# Side-chain swaps in an antibody Fv against a type II secretion system protein

The target was a type II secretion system protein from Loktanella sp. IMCC34160.

Target sequence: MVVALMPALIGAARGPQERLRALERAEFARSFFDQAEVLGAFAATEGTYEDRFHYTLAASDQPSAGPSRFDSLVALTRLDMTVEDQVYGGRDSFTRVIAHER

Starting Fv, numbered sequentially along each chain: VH: QVQLVQSGAEVQKPGASVKVSCKASGYGVDFLPINWVRQATGQGLEWMGWMELGSTNTGYAQKFQGRVTLTRNTSISTAYMELTSLRSEDTAVYYCATLLMSIANPNEITTYWGQGTLVTVSS VL: DIQLTQSPSSLSASVGDSVTITCRASQGIGNELAWYQQRPGKVPEVLIYAASSLQSGVPSRFSGSGSGTDFTLTISSLQPEDVATYYCQKYDEHIWTFGQGTRLEIK

Folding the sequences together gives this model.
């Protein structure tokens, strides 16, 4: 039964490629978030990078879950990003919480 | 933090073309939208179009559609504006600029402007 | 396309005066409006964003108001350094529109 072995082999061969594509989407999101955090700003809530990664961005306030004595000193902004690879396919969501002074 | 540096002044004849460069430097420049604005002497600001440094996404003001072309070279973080079929009324200072939205103050904006490039069109 | 019309085109006032500049949009733009100051020989700088919010480092004698189609920049207690041209701008992530400008001179 040759047919029964081929699905497992195909799955194994595709795993590294899918993992690579997921890492690429994650690296794009990390780079975007790192740049935004250093600048304290971002250029757009939607765009396409290198004609490949289409992204959306939403920013919202995040309530502190920590001790109340710190709530008056630090504000938290949550960035929610979706990333879609328009060349190889695949879509992921990423979140970064950025702390800043009130 | 972000700096935009433009190419030097140009003198051109009517009917020629001009290409102005705008180099972005600093951390965070890979995703910048670059807008082009011109200002004739003693006149107001006139938006020409935009291009993202990180993509081929671009848009043009209707007045300039067909005469302006925006391009970029991502490896050197540089945007270009080319204006063709020049006329004397195209004599102006040409600016590149960008606008960013603040994370800490969600509605606050920050702008960065290049120093301007004088383009003179004369016989 | 959105059009912004500023009024007046120019004005002259004395140190200590209050002046008002208006900007009218051809259709509703919510609060997506900024006011810029351009001093002679300088690049434009933001004074007011989101129609009424003061940019960090801008003196409190500058204020903005309005929403929708009618917007106002007010400069109270004019100072000599306020000699400039003032622009309103409708902004979004991609498309910018400027008013034609208002030139302010100090007597």

All structures and binding outcomes here were computed, and none was measured in an experiment.

## 1. Heavy-chain G54D

Heavy-chain G54, in CDR-H2, formed a backbone-to-backbone hydrogen bond with target E50. The predicted call on swapping it for aspartate was no difference.

D54 kept that bond and also rested against target Y49. A bond between backbones can survive a change of side chain, which probably explains the tolerance. The added contact brought no evident gain, and the starting design remained the best so far.

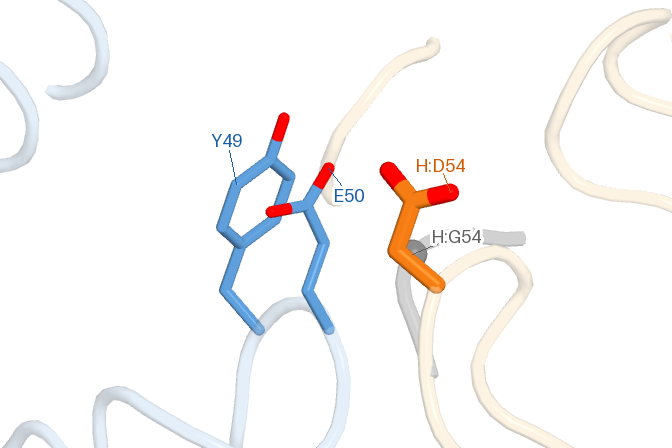
Heavy-chain G54D beside target Y49 and E50, with the old side chain in gray, the new one in orange and target residues in blue. The close-ups each come from a single predicted structure, whose polar contacts are dashed; the description keeps to bonds found in a majority of the models.

## 2. Heavy-chain N57S

Heavy-chain N57, also in CDR-H2, only grazed target T48. By the calculation, the swap to serine appeared neutral for binding.

The shorter S57 had no stable contact with the target. The asparagine had presumably contributed little in this pose, so little was lost. The swap was not kept.

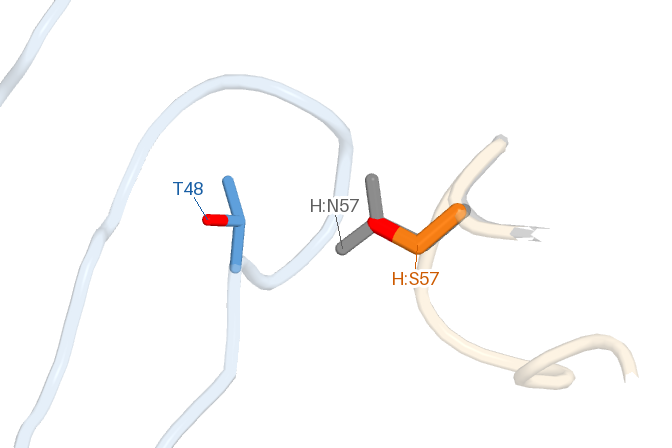
Heavy-chain N57S near target T48.

## 3. Heavy-chain D30G and S102T

Heavy-chain D30, in CDR-H1, was hydrogen-bonded to target Q35, while heavy-chain S102, in CDR-H3, brushed target G40, A41 and F42. With both swaps, affinity was estimated to be close to that of the best design so far.

G30 lost the hydrogen bond and came only lightly against target Q35 and Y49. T102 made the same faint contacts as serine. The bond to Q35 may have been worth little, as is common when water competes for polar groups, although the two swaps could have offset each other. Neither was carried forward.

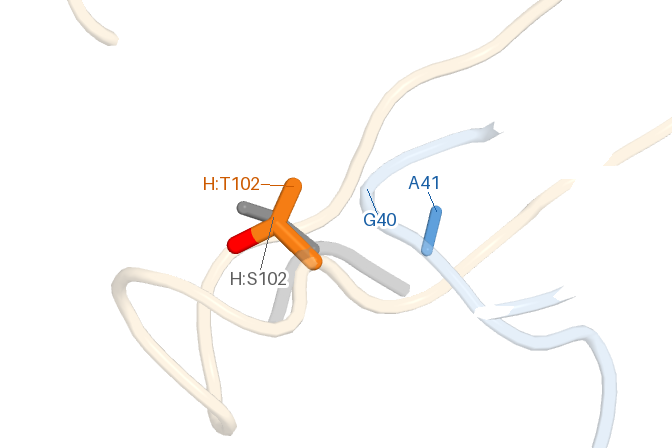
Heavy-chain S102T next to target G40 and A41.

## 4. Heavy-chain M101W

Heavy-chain M101, in CDR-H3, shared a backbone hydrogen bond with target F42 and lay against target F42 and A44. The M101W variant's modelled grip was no tighter or looser than before.

Tryptophan preserved the backbone bond and the packing with F42, and exchanged A44 for target A43. This loop of the target evidently had room for a large ring, but bulk alone did not seem to help. Methionine stayed.

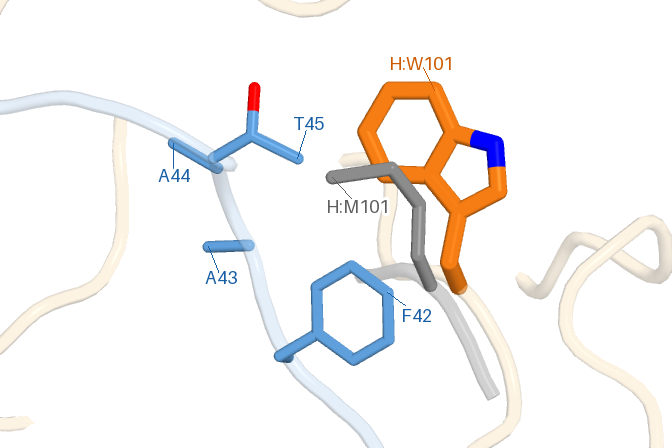
Heavy-chain M101W against target F42, A43, A44 and T45.

## 5. Heavy-chain T56F and L100S

Heavy-chain T56, in CDR-H2, sat against target D51 and hydrogen-bonded to it through both backbone and side chain. Heavy-chain L100, in CDR-H3, covered target A41, F42 and A43. When phenylalanine and serine were put in their respective places, predicted affinity fell.

The variant could not be placed reliably on the target, so its contacts were unknown. Phenylalanine lacks the hydroxyl that suits an aspartate partner, and serine offers little surface to a nonpolar patch. Either mismatch, or both, could have been responsible. The pair was discarded.

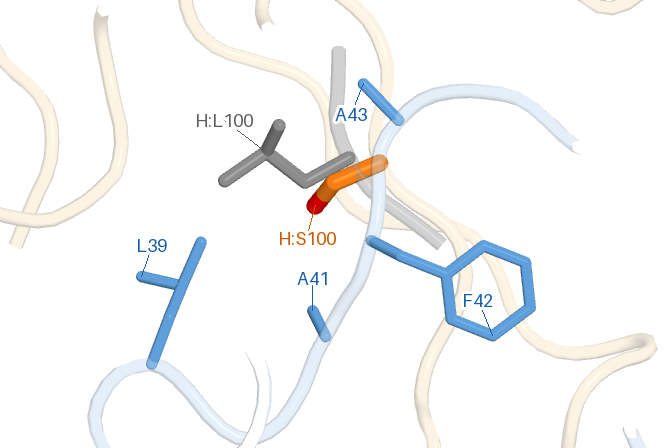
Heavy-chain L100S with target L39, A41, F42 and A43.

## 6. Heavy-chain L32D

Heavy-chain L32, in CDR-H1, made only glancing contact with target A43. For the swap to aspartate, the computed call was worse.

No dependable pose emerged, and so faint an original contact does not explain the decline. The leucine may have supported the binder's own loops, or a charge may have been costly to bury beside a nonpolar part of the target. Leucine was retained.

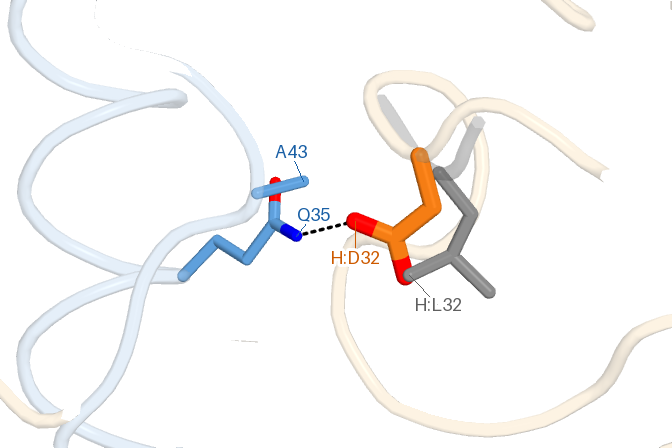
Heavy-chain L32D near target Q35 and A43.

## 7. Heavy-chain Y27T

Heavy-chain Y27, in CDR-H1, leaned on Q35 and V38 in a helix of the target. In the model, replacing it with threonine appeared to leave binding about the same.

T27 still reached V38 but no longer lay against Q35. A small side chain with a methyl group was apparently enough here, suggesting that the ring had added little. The starting design stood.

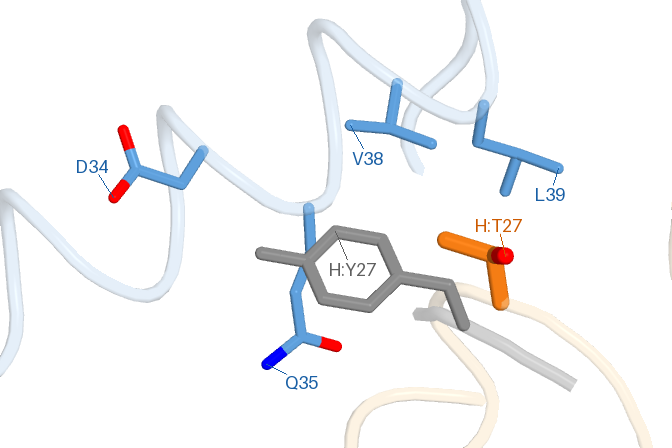
Heavy-chain Y27T alongside target D34, Q35, V38 and L39.

## 8. Heavy-chain S55D

Heavy-chain S55, in CDR-H2, made a hydrogen bond to the backbone of target T48. The S55D variant's affinity was estimated to be lower than that of the best design so far.

Its position on the target was too uncertain to read contacts from. A serine hydroxyl can donate a hydrogen bond, whereas a charged aspartate cannot, and the new charge may also have been repelled by nearby target E50 and D51. Since aspartate had been tolerated at heavy-chain position 54, any such penalty seemed to depend on exact placement. The swap was dropped.

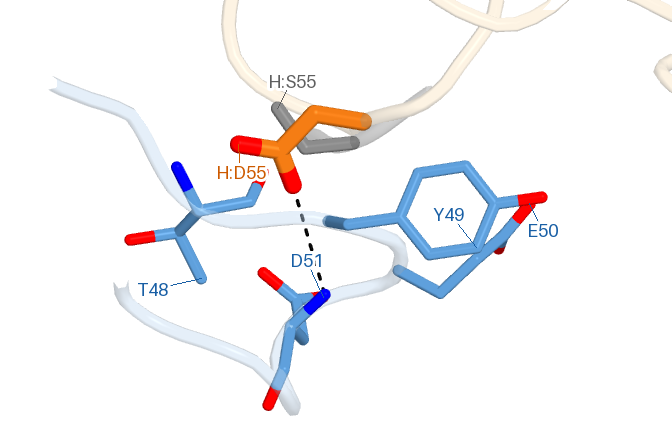
Heavy-chain S55D facing target T48, Y49, E50 and D51.

## 9. Heavy-chain M101F

Heavy-chain M101 still had its backbone bond to target F42 and its side chain against target F42 and A44. With phenylalanine there, the predicted grip was tighter than before.

F101 kept the bond and nestled against target F42 and A43, while neighboring heavy-chain L100 lost its packing with F42. Tryptophan had reached the same residues without benefit, so the contacts alone do not explain the gain. Phenylalanine, more rigid than methionine and more compact than tryptophan, may simply have fitted the loop more closely. This variant became the best design so far.

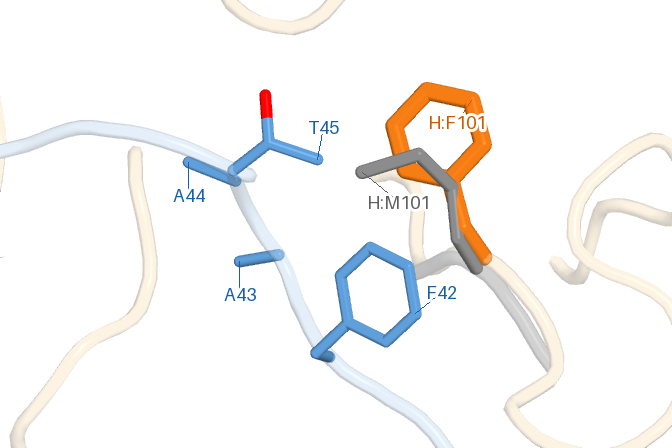
Heavy-chain M101F against target F42, A43, A44 and T45.

## 10. Heavy-chain S102P and light-chain E32K

Heavy-chain S102 skimmed target G40, A41 and F42, and light-chain E32, in CDR-L1, had no persistent target contact. When proline and lysine were introduced together, computed affinity rose.

P102 only brushed G40 and A41, and K32 had no lasting contact either. The larger changes lay elsewhere. Heavy-chain F101 added packing with target A44, heavy-chain P106 settled against target F42, and heavy-chain N57 bonded to the backbone of target T48. Meanwhile, heavy-chain G54 and T56 lost their backbone bonds to target E50 and D51, respectively, and T56 no longer rested on D51.

Proline may have stiffened CDR-H3 in a useful shape, and lysine may have suited a target face bearing several acidic residues. Neither swap was tested alone, so neither could take the credit. Both were carried forward.

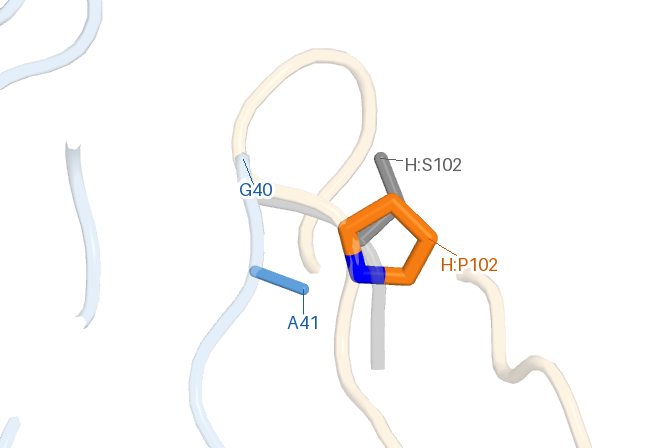
Heavy-chain S102P next to target G40 and A41.

## 11. Heavy-chain I103S

Heavy-chain I103, in CDR-H3, sat among target A36, G40, A41, F42, T77 and I98, and its backbone was hydrogen-bonded to G40 and T77. The predicted call on the swap to serine was far worse.

S103 retained only the backbone bond to G40, and the binder shifted on the target. Isoleucine had filled a largely nonpolar pocket where helix, loop and strands met. A small polar side chain probably left that pocket empty and deprived the binder of an anchor. Isoleucine was kept.

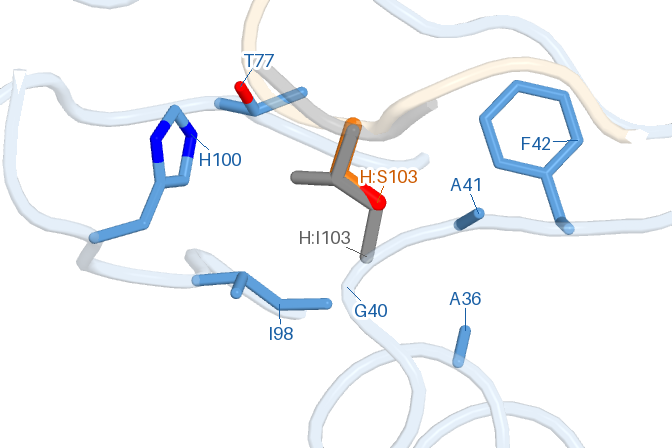
Heavy-chain I103S among target A36, G40, A41, F42, T77, I98 and H100.

## 12. Heavy-chain L99I and P102S

Within CDR-H3, heavy-chain L99 had slight contact with target A43, as heavy-chain P102 did with target G40 and A41. According to the calculation, the two swaps together appeared to compromise binding.

I99 and S102 remained just as marginal, with serine also brushing target F42. Elsewhere, heavy-chain G28, E52 and G54 gained hydrogen bonds to target Q35, T48 and E50, respectively. Heavy-chain P33 lost its packing with target A43, heavy-chain S55 lost its packing with target Y49, and heavy-chain N57 lost its bond to T48.

The decline was consistent with proline shaping the loop, but isoleucine, which branches closer to the backbone than leucine, could also have disturbed it. Neither swap was adopted.

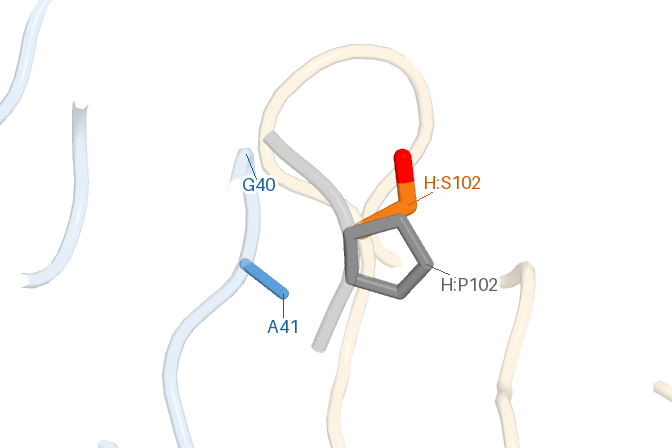
Heavy-chain P102S next to target G40 and A41.

## 13. Heavy-chain P106K

Heavy-chain P106, in CDR-H3, lay against target F42 and A59. The P106K variant's affinity was estimated to be below that of the best design so far.

K106 kept A59 but lost F42. Heavy-chain F101 also came away from target A44, and heavy-chain I103 from target I98. Heavy-chain G54, S55 and T56 regained hydrogen bonds, and light-chain E93 moved away from the like charge of target E46, but these changes evidently did not compensate. A flexible, charged side chain probably loosened the nonpolar fit of CDR-H3. Proline stayed.

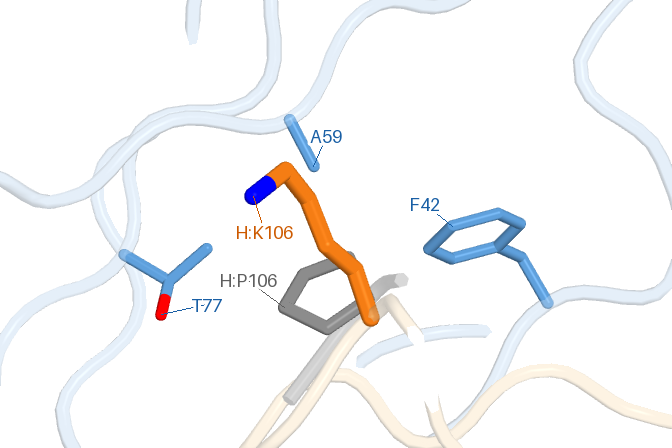
Heavy-chain P106K near target F42, A59 and T77.

## 14. Heavy-chain F31Y

Heavy-chain F31, in CDR-H1, rested against target Q35 and Y49. With tyrosine in its place, the modelled grip was tighter than before.

Y31 lay along the target helix at Q35 and V38. Light-chain D92, in CDR-L3, came against target T45 and hydrogen-bonded to both its backbone and its side chain, while heavy-chain L100 lost its packing with target A43. The new hydroxyl showed no hydrogen bond to the target, so the benefit may have come indirectly, through a reseating of the Fv that engaged the light chain more fully. The swap was carried forward.

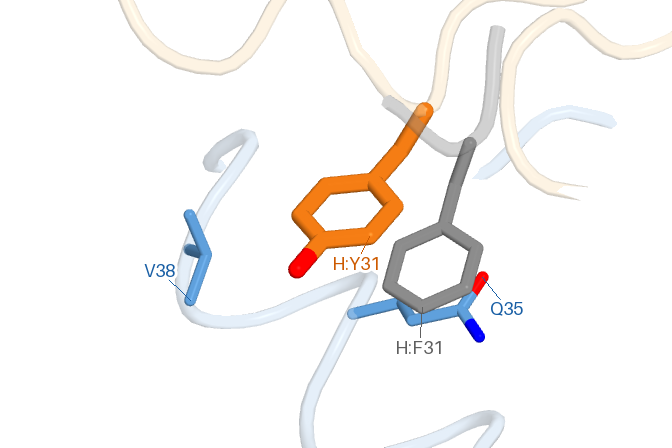
Heavy-chain F31Y beside target Q35 and V38, with the old binder laid onto the new pose.

## 15. Heavy-chain A104L

Heavy-chain A104, in CDR-H3, sat against H100 in a strand of the target. When leucine was put there, predicted affinity fell.

L104 touched the same histidine and found no additional partner, so the contacts give no clear reason. The larger side chain may have crowded a spot next to the heavy-chain I103 anchor. Alanine was retained.

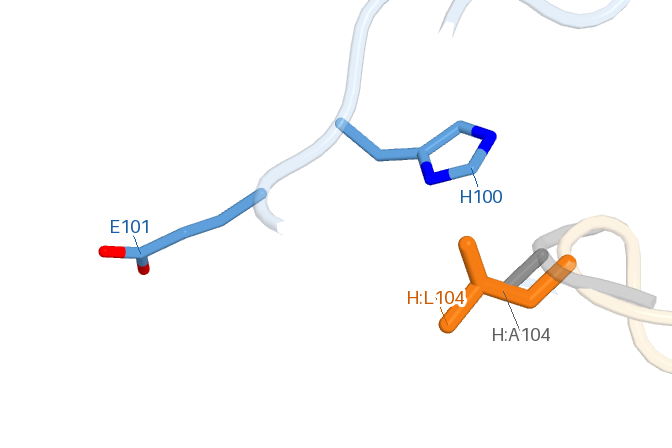
Heavy-chain A104L near target H100 and E101.

## The best design and what the target favored

The best design overall was variant 14, which carried heavy-chain F31Y, M101F and S102P with light-chain E32K. It was predicted to bind far better than the starting design, with a confidently modelled interface.

Final sequence: VH: QVQLVQSGAEVQKPGASVKVSCKASGYGVDYLPINWVRQATGQGLEWMGWMELGSTNTGYAQKFQGRVTLTRNTSISTAYMELTSLRSEDTAVYYCATLLFPIANPNEITTYWGQGTLVTVSS VL: DIQLTQSPSSLSASVGDSVTITCRASQGIGNKLAWYQQRPGKVPEVLIYAASSLQSGVPSRFSGSGSGTDFTLTISSLQPEDVATYYCQKYDEHIWTFGQGTRLEIK

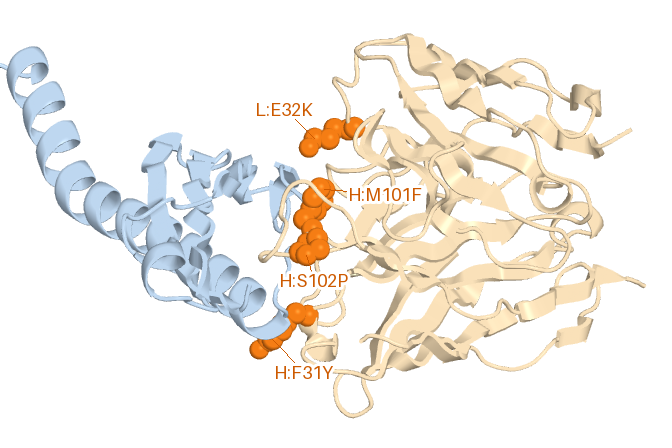
The whole final complex, with the target in pale blue, the binder in pale orange and the side chains that differ from the start as orange spheres.

Above all, the predictions favored a close nonpolar fit between CDR-H3 and the target loop from G40 to T45. Heavy-chain I103 filled the pocket beside that loop, and heavy-chain position 101 did best with phenylalanine. Both also held the loop through backbone hydrogen bonds. Around them, the predictions preferred a small heavy-chain A104 against target H100 and a compact heavy-chain P106 against target F42 and A59. Heavy-chain P102 and light-chain K32 were supported only as a pair.

On the target helix, the favored arrangement placed heavy-chain Y31 against Q35 and V38, and heavy-chain L32 and L100 against L39. Uncharged polar side chains at heavy-chain positions 55 to 57 met target Y49 and E50. Light-chain D92 and H94 supplied hydrogen bonds to target T45 and Y55, respectively, although neither position was varied.

The predictions argued against a small polar residue at heavy-chain position 103, leucine at 104, lysine at 106, and aspartate at 32 or 55. They also disfavored heavy-chain T56F combined with L100S, and heavy-chain L99I combined with P102S. Extra hydrogen bonds elsewhere did not rescue variants that lost packing, so the priority they suggested was to preserve the nonpolar fit around target F42.